Fitting a minibinder to a charged helical surface

The site on this target, a nucleotide modification associated domain-containing protein from Caudoviricetes, posed a problem of mixed chemistry. A valine, a tyrosine and a proline-bearing loop lay among arginines, asparagines and an aspartate. A binder covering such a surface must bury the nonpolar groups while compensating the polar ones for the water they lose.

Target sequence: MTKPTTITEFSEASSNYYETLHNILVSKQTDYGPSNIANAPGGPLNGLRVRIYDKISRINNLIESGAQPENESLVDSFLDLANYAVIATMVLDDKWPDPRRWEHE

Starting binder, 76 residues: QDFSDAELDFIDDFEDDLDDYLDDADAGGDDDDREDFLDYFYDIFDYNYKFFDLSNPEYYEWLRNEFRDMLRDYFR

Structure prediction before any mutation:
Amino acid sequence: MTKPTTITEFSEASSNYYETLHNILVSKQTDYGPSNIANAPGGPLNGLRVRIYDKISRINNLIESGAQPENESLVDSFLDLANYAVIATMVLDDKWPDPRRWEHE
Amino acid sequence: QDFSDAELDFIDDFEDDLDDYLDDADAGGDDDDREDFLDYFYDIFDYNYKFFDLSNPEYYEWLRNEFRDMLRDYFR
């Protein structure tokens, strides 16, 4: 894949990463449901900040240890971090699912 | 760092979890791995412990499970 050189190419290239994030988010929500985020002690943002801190610490450790750009743990850490930010915005907007009403499939 | 009794109990329980994990994963774990993860643990714990009432079992169990998940991801 070549680097984008126009705004159209940039828009297309970057949209693929949002699609990847969305697929991971929905897949994890399907697997785990809303309860772990929603019911974190001290509230969902309290739990999310621990997980965000963990991902930042992992990224720093991998970079310091010389991990290559294609390193799966490094990529996954950034993807998780991005999705935790999205989850936090859903929580802030009162759009995170209520575990008592969540339809488990 | 001045930890309460509950926080010291948590640290002791997590060190047991770490030792149990490394014993089960002995094909890949060593003394340097233990020390490396304890540095990682304290990097996170020193910032976050004040946000969790570790005298309350709900907070204690939740945070301990989070560190167990971090442990599995770290050595993956």

All structures and binding outcomes here came from computational prediction, and none was measured. The binder faced the target mainly with its second and third helices. In each round, a script made replacements in the best design so far, which I call the reference.

Round 1 made Y74->H in helix 3, where the tyrosine's backbone hydrogen-bonded to target R58. Modeling suggested a large loss of affinity. The variant could not be placed reliably, and since histidine has the same backbone, that bond alone did not explain the loss.

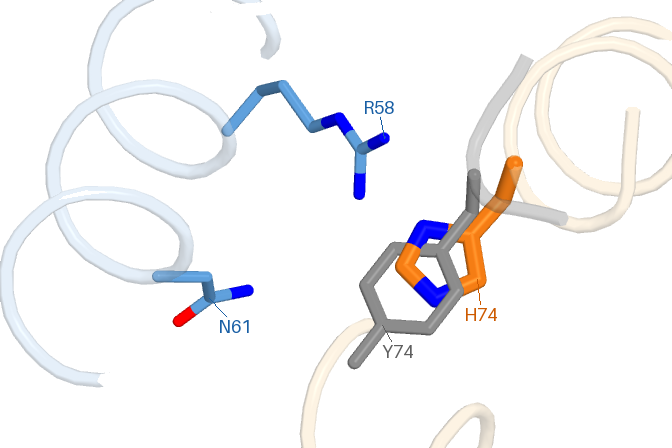
Y74->H near target R58 and N61, with the old side chain gray, the new one orange and target residues blue. Here and below, any dashes link polar atoms that lie close in one sampled model; the discussion ignores those that don't recur across predictions.

Round 2 tried E58->Y in helix 3, where the glutamate grazed target N39 and P41. In short, binding was likely much worse. The tyrosine lay against target P41 and hydrogen-bonded to the N39 backbone, and binder F52 also reached P41. These added contacts left the decline unexplained.

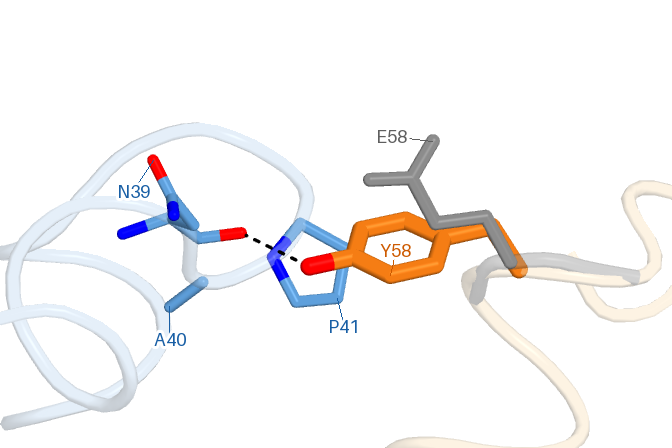
E58->Y beside target N39, A40 and P41.

Round 3 introduced E66->Y, replacing the helix 3 glutamate that formed a salt bridge with target R51. The predicted effect was strongly unfavorable. No dependable complex emerged, plausibly because the arginine had lost its countercharge.

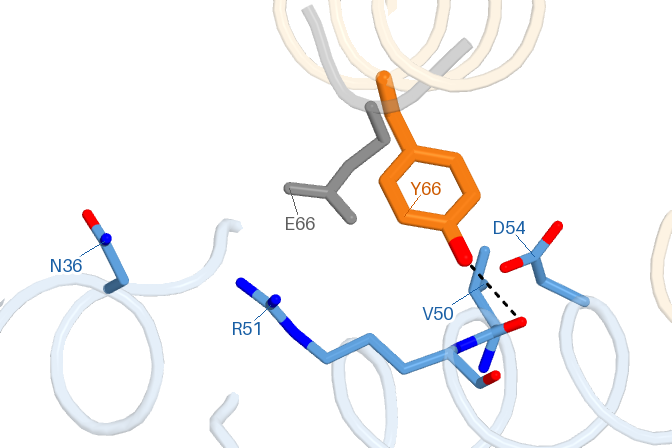
E66->Y with target N36, V50, R51 and D54.

Round 4 combined F52->K, M70->A and R76->A. The binder's loop residue F52 had rested on target N46 and V50, M70 on target D54, and the terminal R76 had brushed target S73 and D76. This variant fell far below the reference in predicted binding. Its position was uncertain, and lost nonpolar surface was a reasonable suspect, though no single replacement could be blamed.

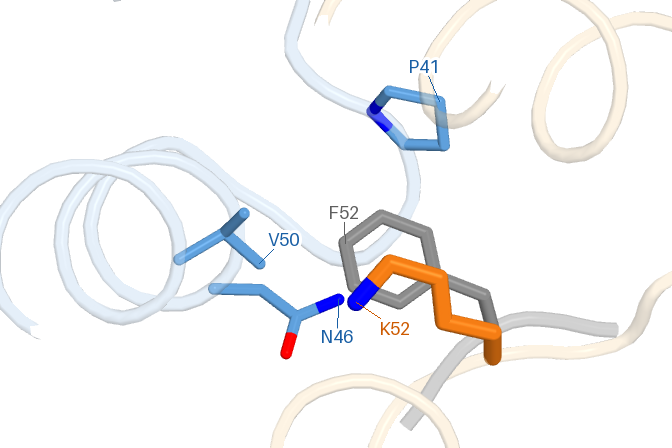
F52->K, overlaid on the earlier design's pose, near target P41, N46 and V50.

Round 5 made Y40->I in helix 2. The tyrosine had hydrogen-bonded to both the side chain and backbone of target D54 while leaning on S57 and R58. On this prediction, binding would be much weaker. No trustworthy pose resulted, perhaps because isoleucine offered neither the reach nor the polarity of tyrosine.

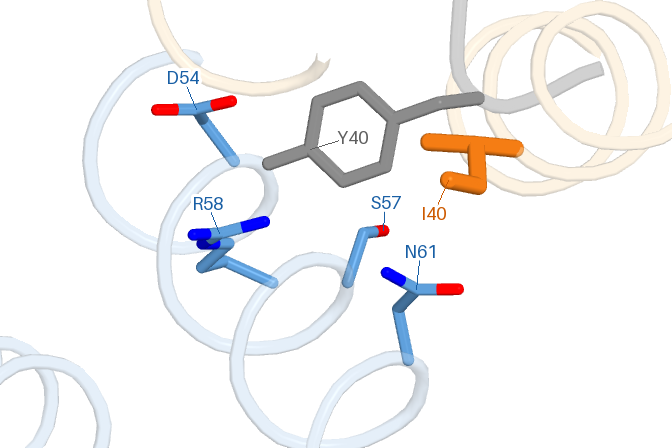
Y40->I among target D54, S57, R58 and N61.

Round 6 tried Y40->F, keeping the ring that met target S57 and R58 but removing the hydroxyl beside D54. Modeling suggested that affinity dropped sharply. The binding mode was unresolved, but so small a change implied that the hydroxyl mattered, at least with the surrounding residues unchanged.

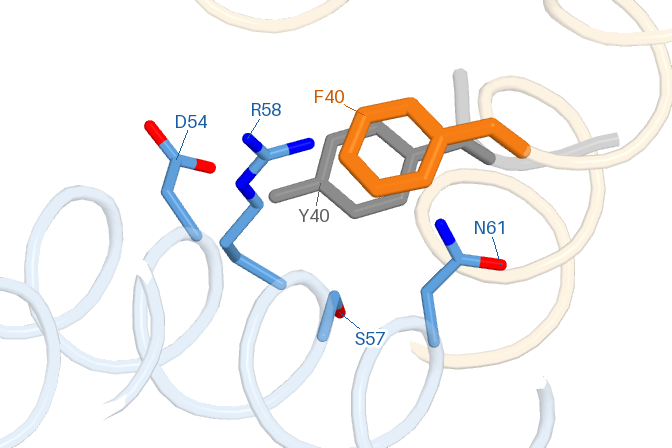
Y40->F among target D54, S57, R58 and N61.

Round 7 brought together D43->N, L63->D and R76->Q. Binder L63, in helix 3, had covered target V50, whereas D43 only skimmed target Y53, and R76 target S73 and D76. The likely result was far poorer binding, with no convincing arrangement of the chains. I suspected the carboxylate introduced beside the valine, although it was not tested alone.

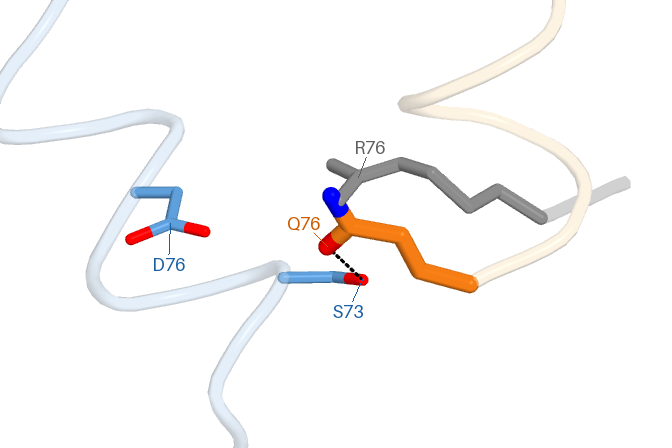
R76->Q near target S73 and D76.

Round 8 combined F51->D, W62->L and Y74->K. Binder F51 had lain against target R49 and made a backbone hydrogen bond to N46. Binder W62 had covered target A40, P41 and G47, and Y74 had bonded to target R58. The computed effect was severely unfavorable. The variant had no reliable placement, probably reflecting the removal of three aromatic side chains at once.

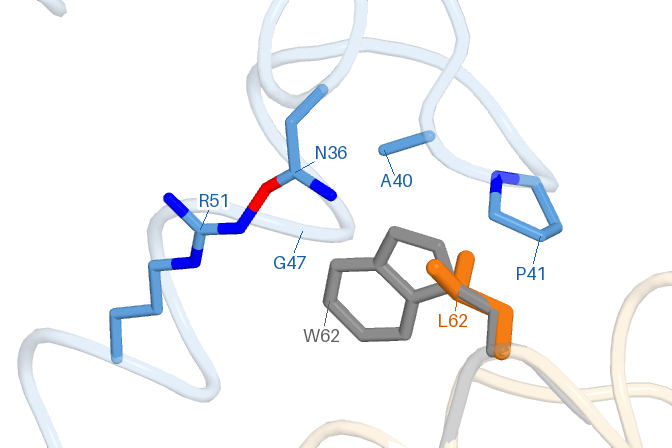
W62->L, overlaid on the earlier design's pose, with target A40, P41 and G47.

Round 9 made N48->I in helix 2, where the asparagine sat against target V50. This binder outperformed the reference in predicted binding and became the new reference. Isoleucine kept the contact, and binder W62 now reached the valine too. A hydrocarbon probably suited this spot because a valine side chain offers an amide no hydrogen bonds.

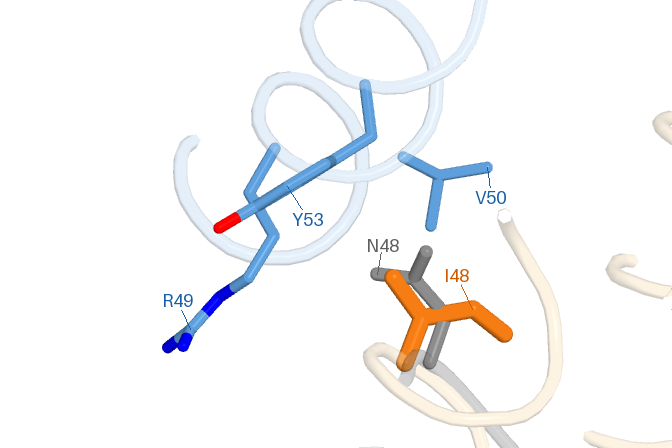
N48->I beside target R49, V50 and Y53.

Round 10 applied I44->A, F51->G and F52->Y to that design. The isoleucine had touched target D54 and S57, and the two phenylalanines had spanned target N46, R49 and V50. Binding was predicted to be far weaker, and the pose was indeterminate. Lost packing, a helix-loosening glycine or the added hydroxyl could each have contributed.

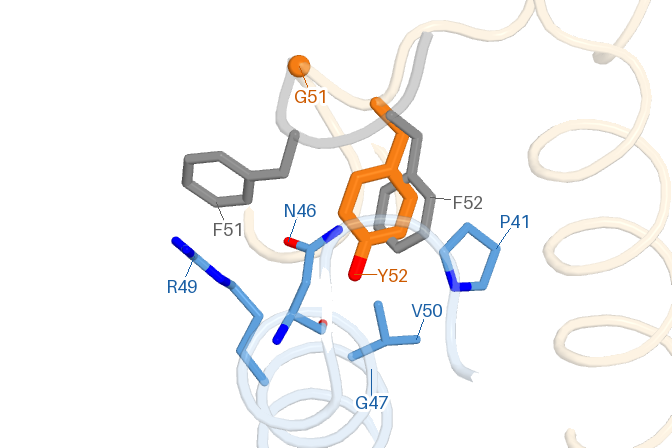
F52->Y and F51->G, overlaid on the earlier design's pose, near target N46, R49 and V50.

Round 11 tried Y40->L, Y59->H and M70->F. Binder Y40 had engaged target D54, S57 and R58, Y59 target P41 and G42, and M70 target D54. Modeling suggested that affinity was roughly retained, and the reference stayed. Leucine touched only target S57 and histidine only P41, while phenylalanine spanned target V50 and D54. Its broader packing may have offset the lost hydrogen bonds; in any case, tyrosine at binder position 40 was dispensable in this combination.

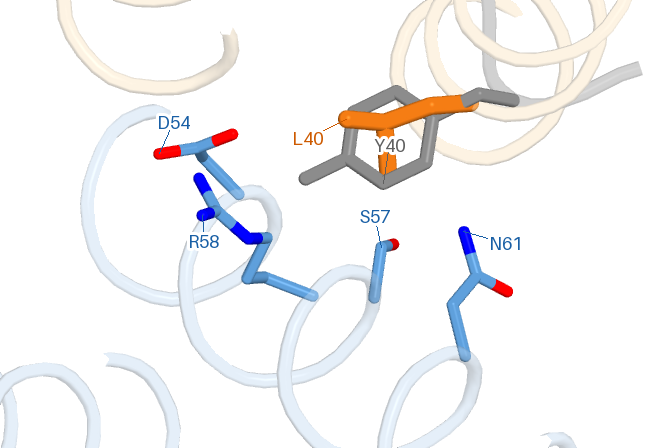
Y40->L with target D54, S57, R58 and N61.

Round 12 changed helix 2 with I44->V, Y47->H and I48->L. The old residues had met target D54 and S57, Y53, and V50, respectively. Much worse binding was the likely outcome. All three new side chains touched target Y53, the histidine through a hydrogen bond as well, while binder F52 left target N46. The helix may have sat less well, but the causes could not be separated.

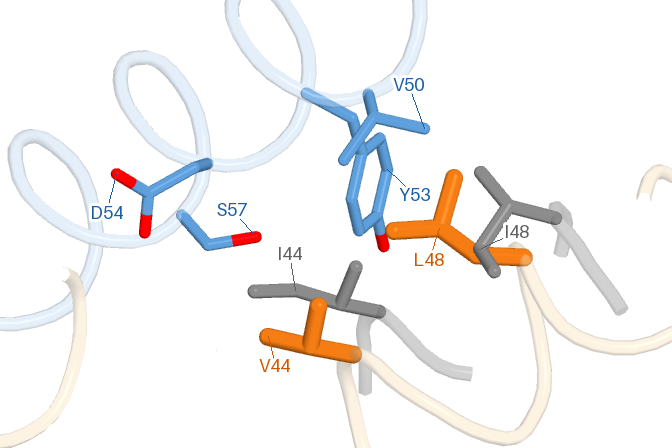
I44->V and I48->L against target V50, Y53, D54 and S57.

Round 13 made Y47->N alone, replacing the ring that lay on target Y53. The predicted effect was unfavorable. Asparagine kept the contact and added a hydrogen bond to that tyrosine, which in this setting apparently did not repay the lost aromatic surface.

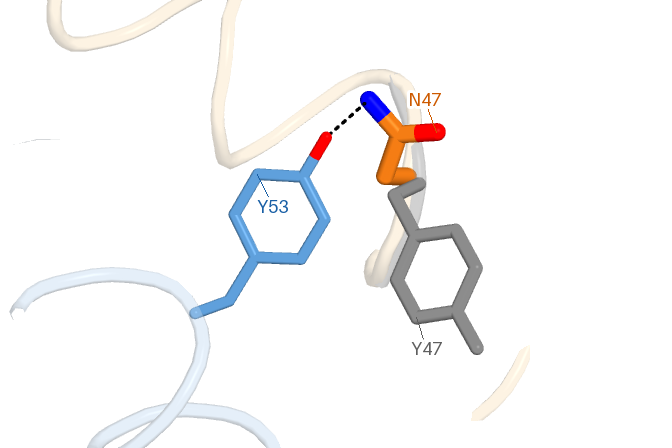
Y47->N beside target Y53.

Round 14 placed F52->D in the binder loop covering target N46 and V50. The variant trailed the reference badly in computed binding. No credible pose was found, consistent with the cost of putting a charge against a nonpolar patch.

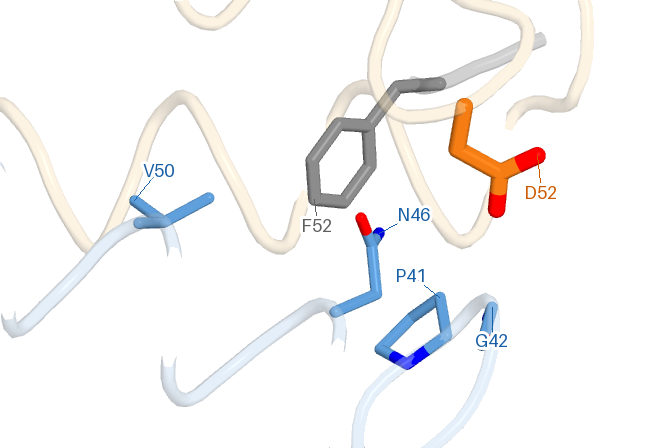
F52->D near target P41, G42, N46 and V50.

Round 15 tried F51->I, where phenylalanine met target R49 and bonded through its backbone to N46. On this prediction, binding would weaken greatly. Isoleucine touched both residues, but that bond disappeared, as did those from binder Y40 and Y59 to the backbones of target R58 and G42. The branched side chain may have shifted the binder's seating.

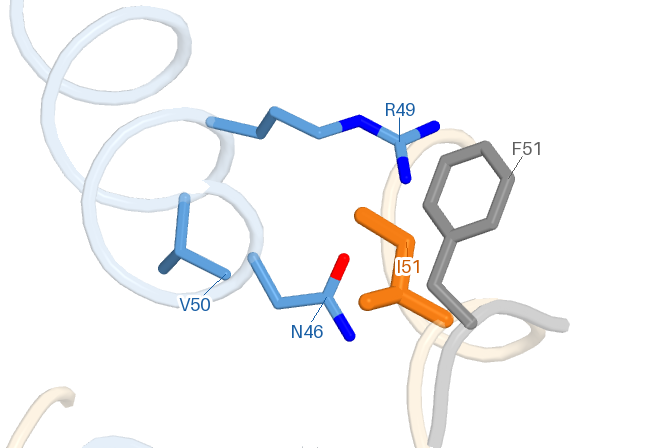
F51->I with target N46, R49 and V50.

Round 16 made I44->L at the contact with target D54 and S57. Modeling suggested a loss of affinity. Leucine touched target Y53 instead, while binder Y40 lost target R58 and binder W62 lost target V50. Since the two side chains are isomers, shape was the likely cause.

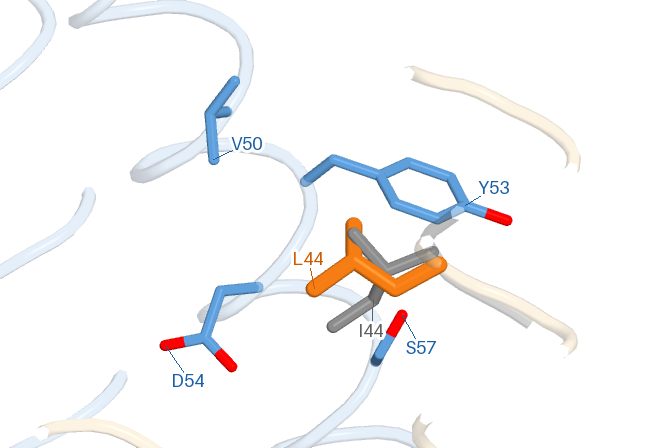
I44->L among target V50, Y53, D54 and S57.

Round 17 combined Y40->H, I44->V and Y47->N, along the stretch of helix 2 facing target Y53, D54, S57 and R58. Binding was likely better, and this became the reference. Histidine hydrogen-bonded to target D54 and S57 and kept contact with R58, valine met target Y53 and D54, and asparagine rested on Y53. Binder D43 gained a hydrogen bond to target S57, and binder I48 reached target Y53. Because Y47->N alone had been unfavorable, the smaller residues probably worked together, perhaps letting the helix settle closer.

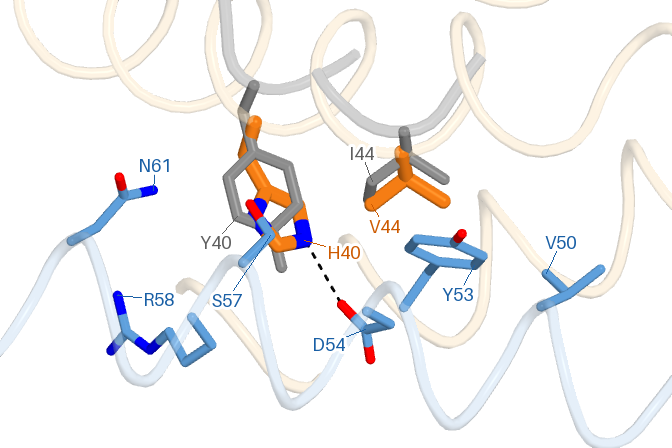
Y40->H and I44->V with target Y53, D54, S57 and R58.

Round 18 applied D43->Q, N47->R and F51->L to the new reference, at residues contacting target S57, Y53, and N46 and R49, respectively. The computed effect was strongly unfavorable. Each kept a partner, but the bond to target N46 vanished, along with those from binder Y59 to target G42 and binder W62 to target N36. The disturbance thus seemed to spread to helix 3.

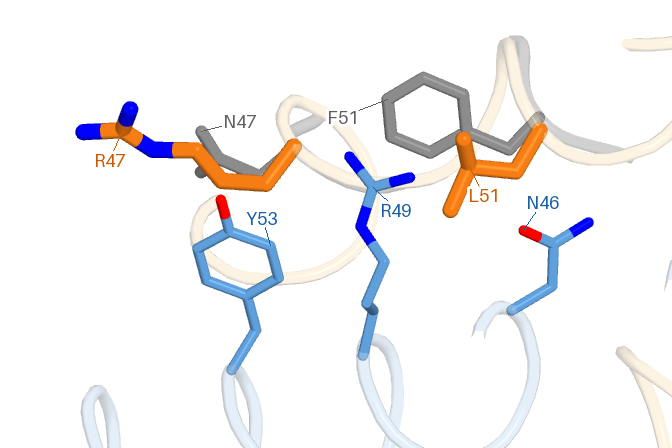
F51->L and N47->R near target N46, R49 and Y53.

Round 19 tried N47->M, F52->L and E66->Q, whose predecessors met target Y53, N46 and V50, and R51, respectively. This binder fell far short of the reference in predicted binding. Methionine stayed on target Y53, but leucine found no lasting contact, and glutamine reduced the salt bridge to a hydrogen bond. Either loss could have mattered.

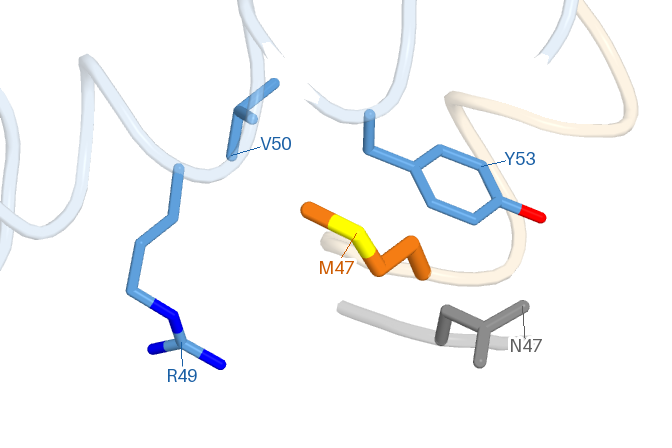
N47->M beside target R49, V50 and Y53.

The best design was that of round 17, carrying Y40->H, I44->V, Y47->N and N48->I. Its interface was modeled with confidence, and it was predicted to bind far better than the start.

Final sequence: QDFSDAELDFIDDFEDDLDDYLDDADAGGDDDDREDFLDHFYDVFDNIYKFFDLSNPEYYEWLRNEFRDMLRDYFR

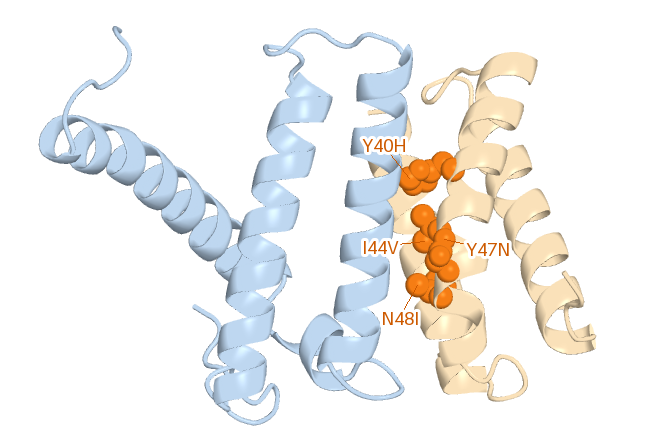
The final complex, with the target pale blue, the binder pale orange and side chains differing from the start as orange spheres.

Overall, the predictions favored nonpolar cover for target V50, supplied by binder I48, F52 and L63, and an acidic residue at binder position 66 opposite target R51. They favored keeping the binder's aromatics, with F51 on target R49, Y74 by target R58, and Y59 and W62 around target P41, although that pair was never tested singly. Along target Y53, D54 and S57, they preferred binder H40, V44 and N47 as a set, with H40 and D43 supplying hydrogen bonds. They argued against placing charges beside target V50, removing the salt bridge, or assuming that a similar hydrophobic residue would fit equally well. An extra hydrogen bond was not, by itself, a reason to expect stronger binding.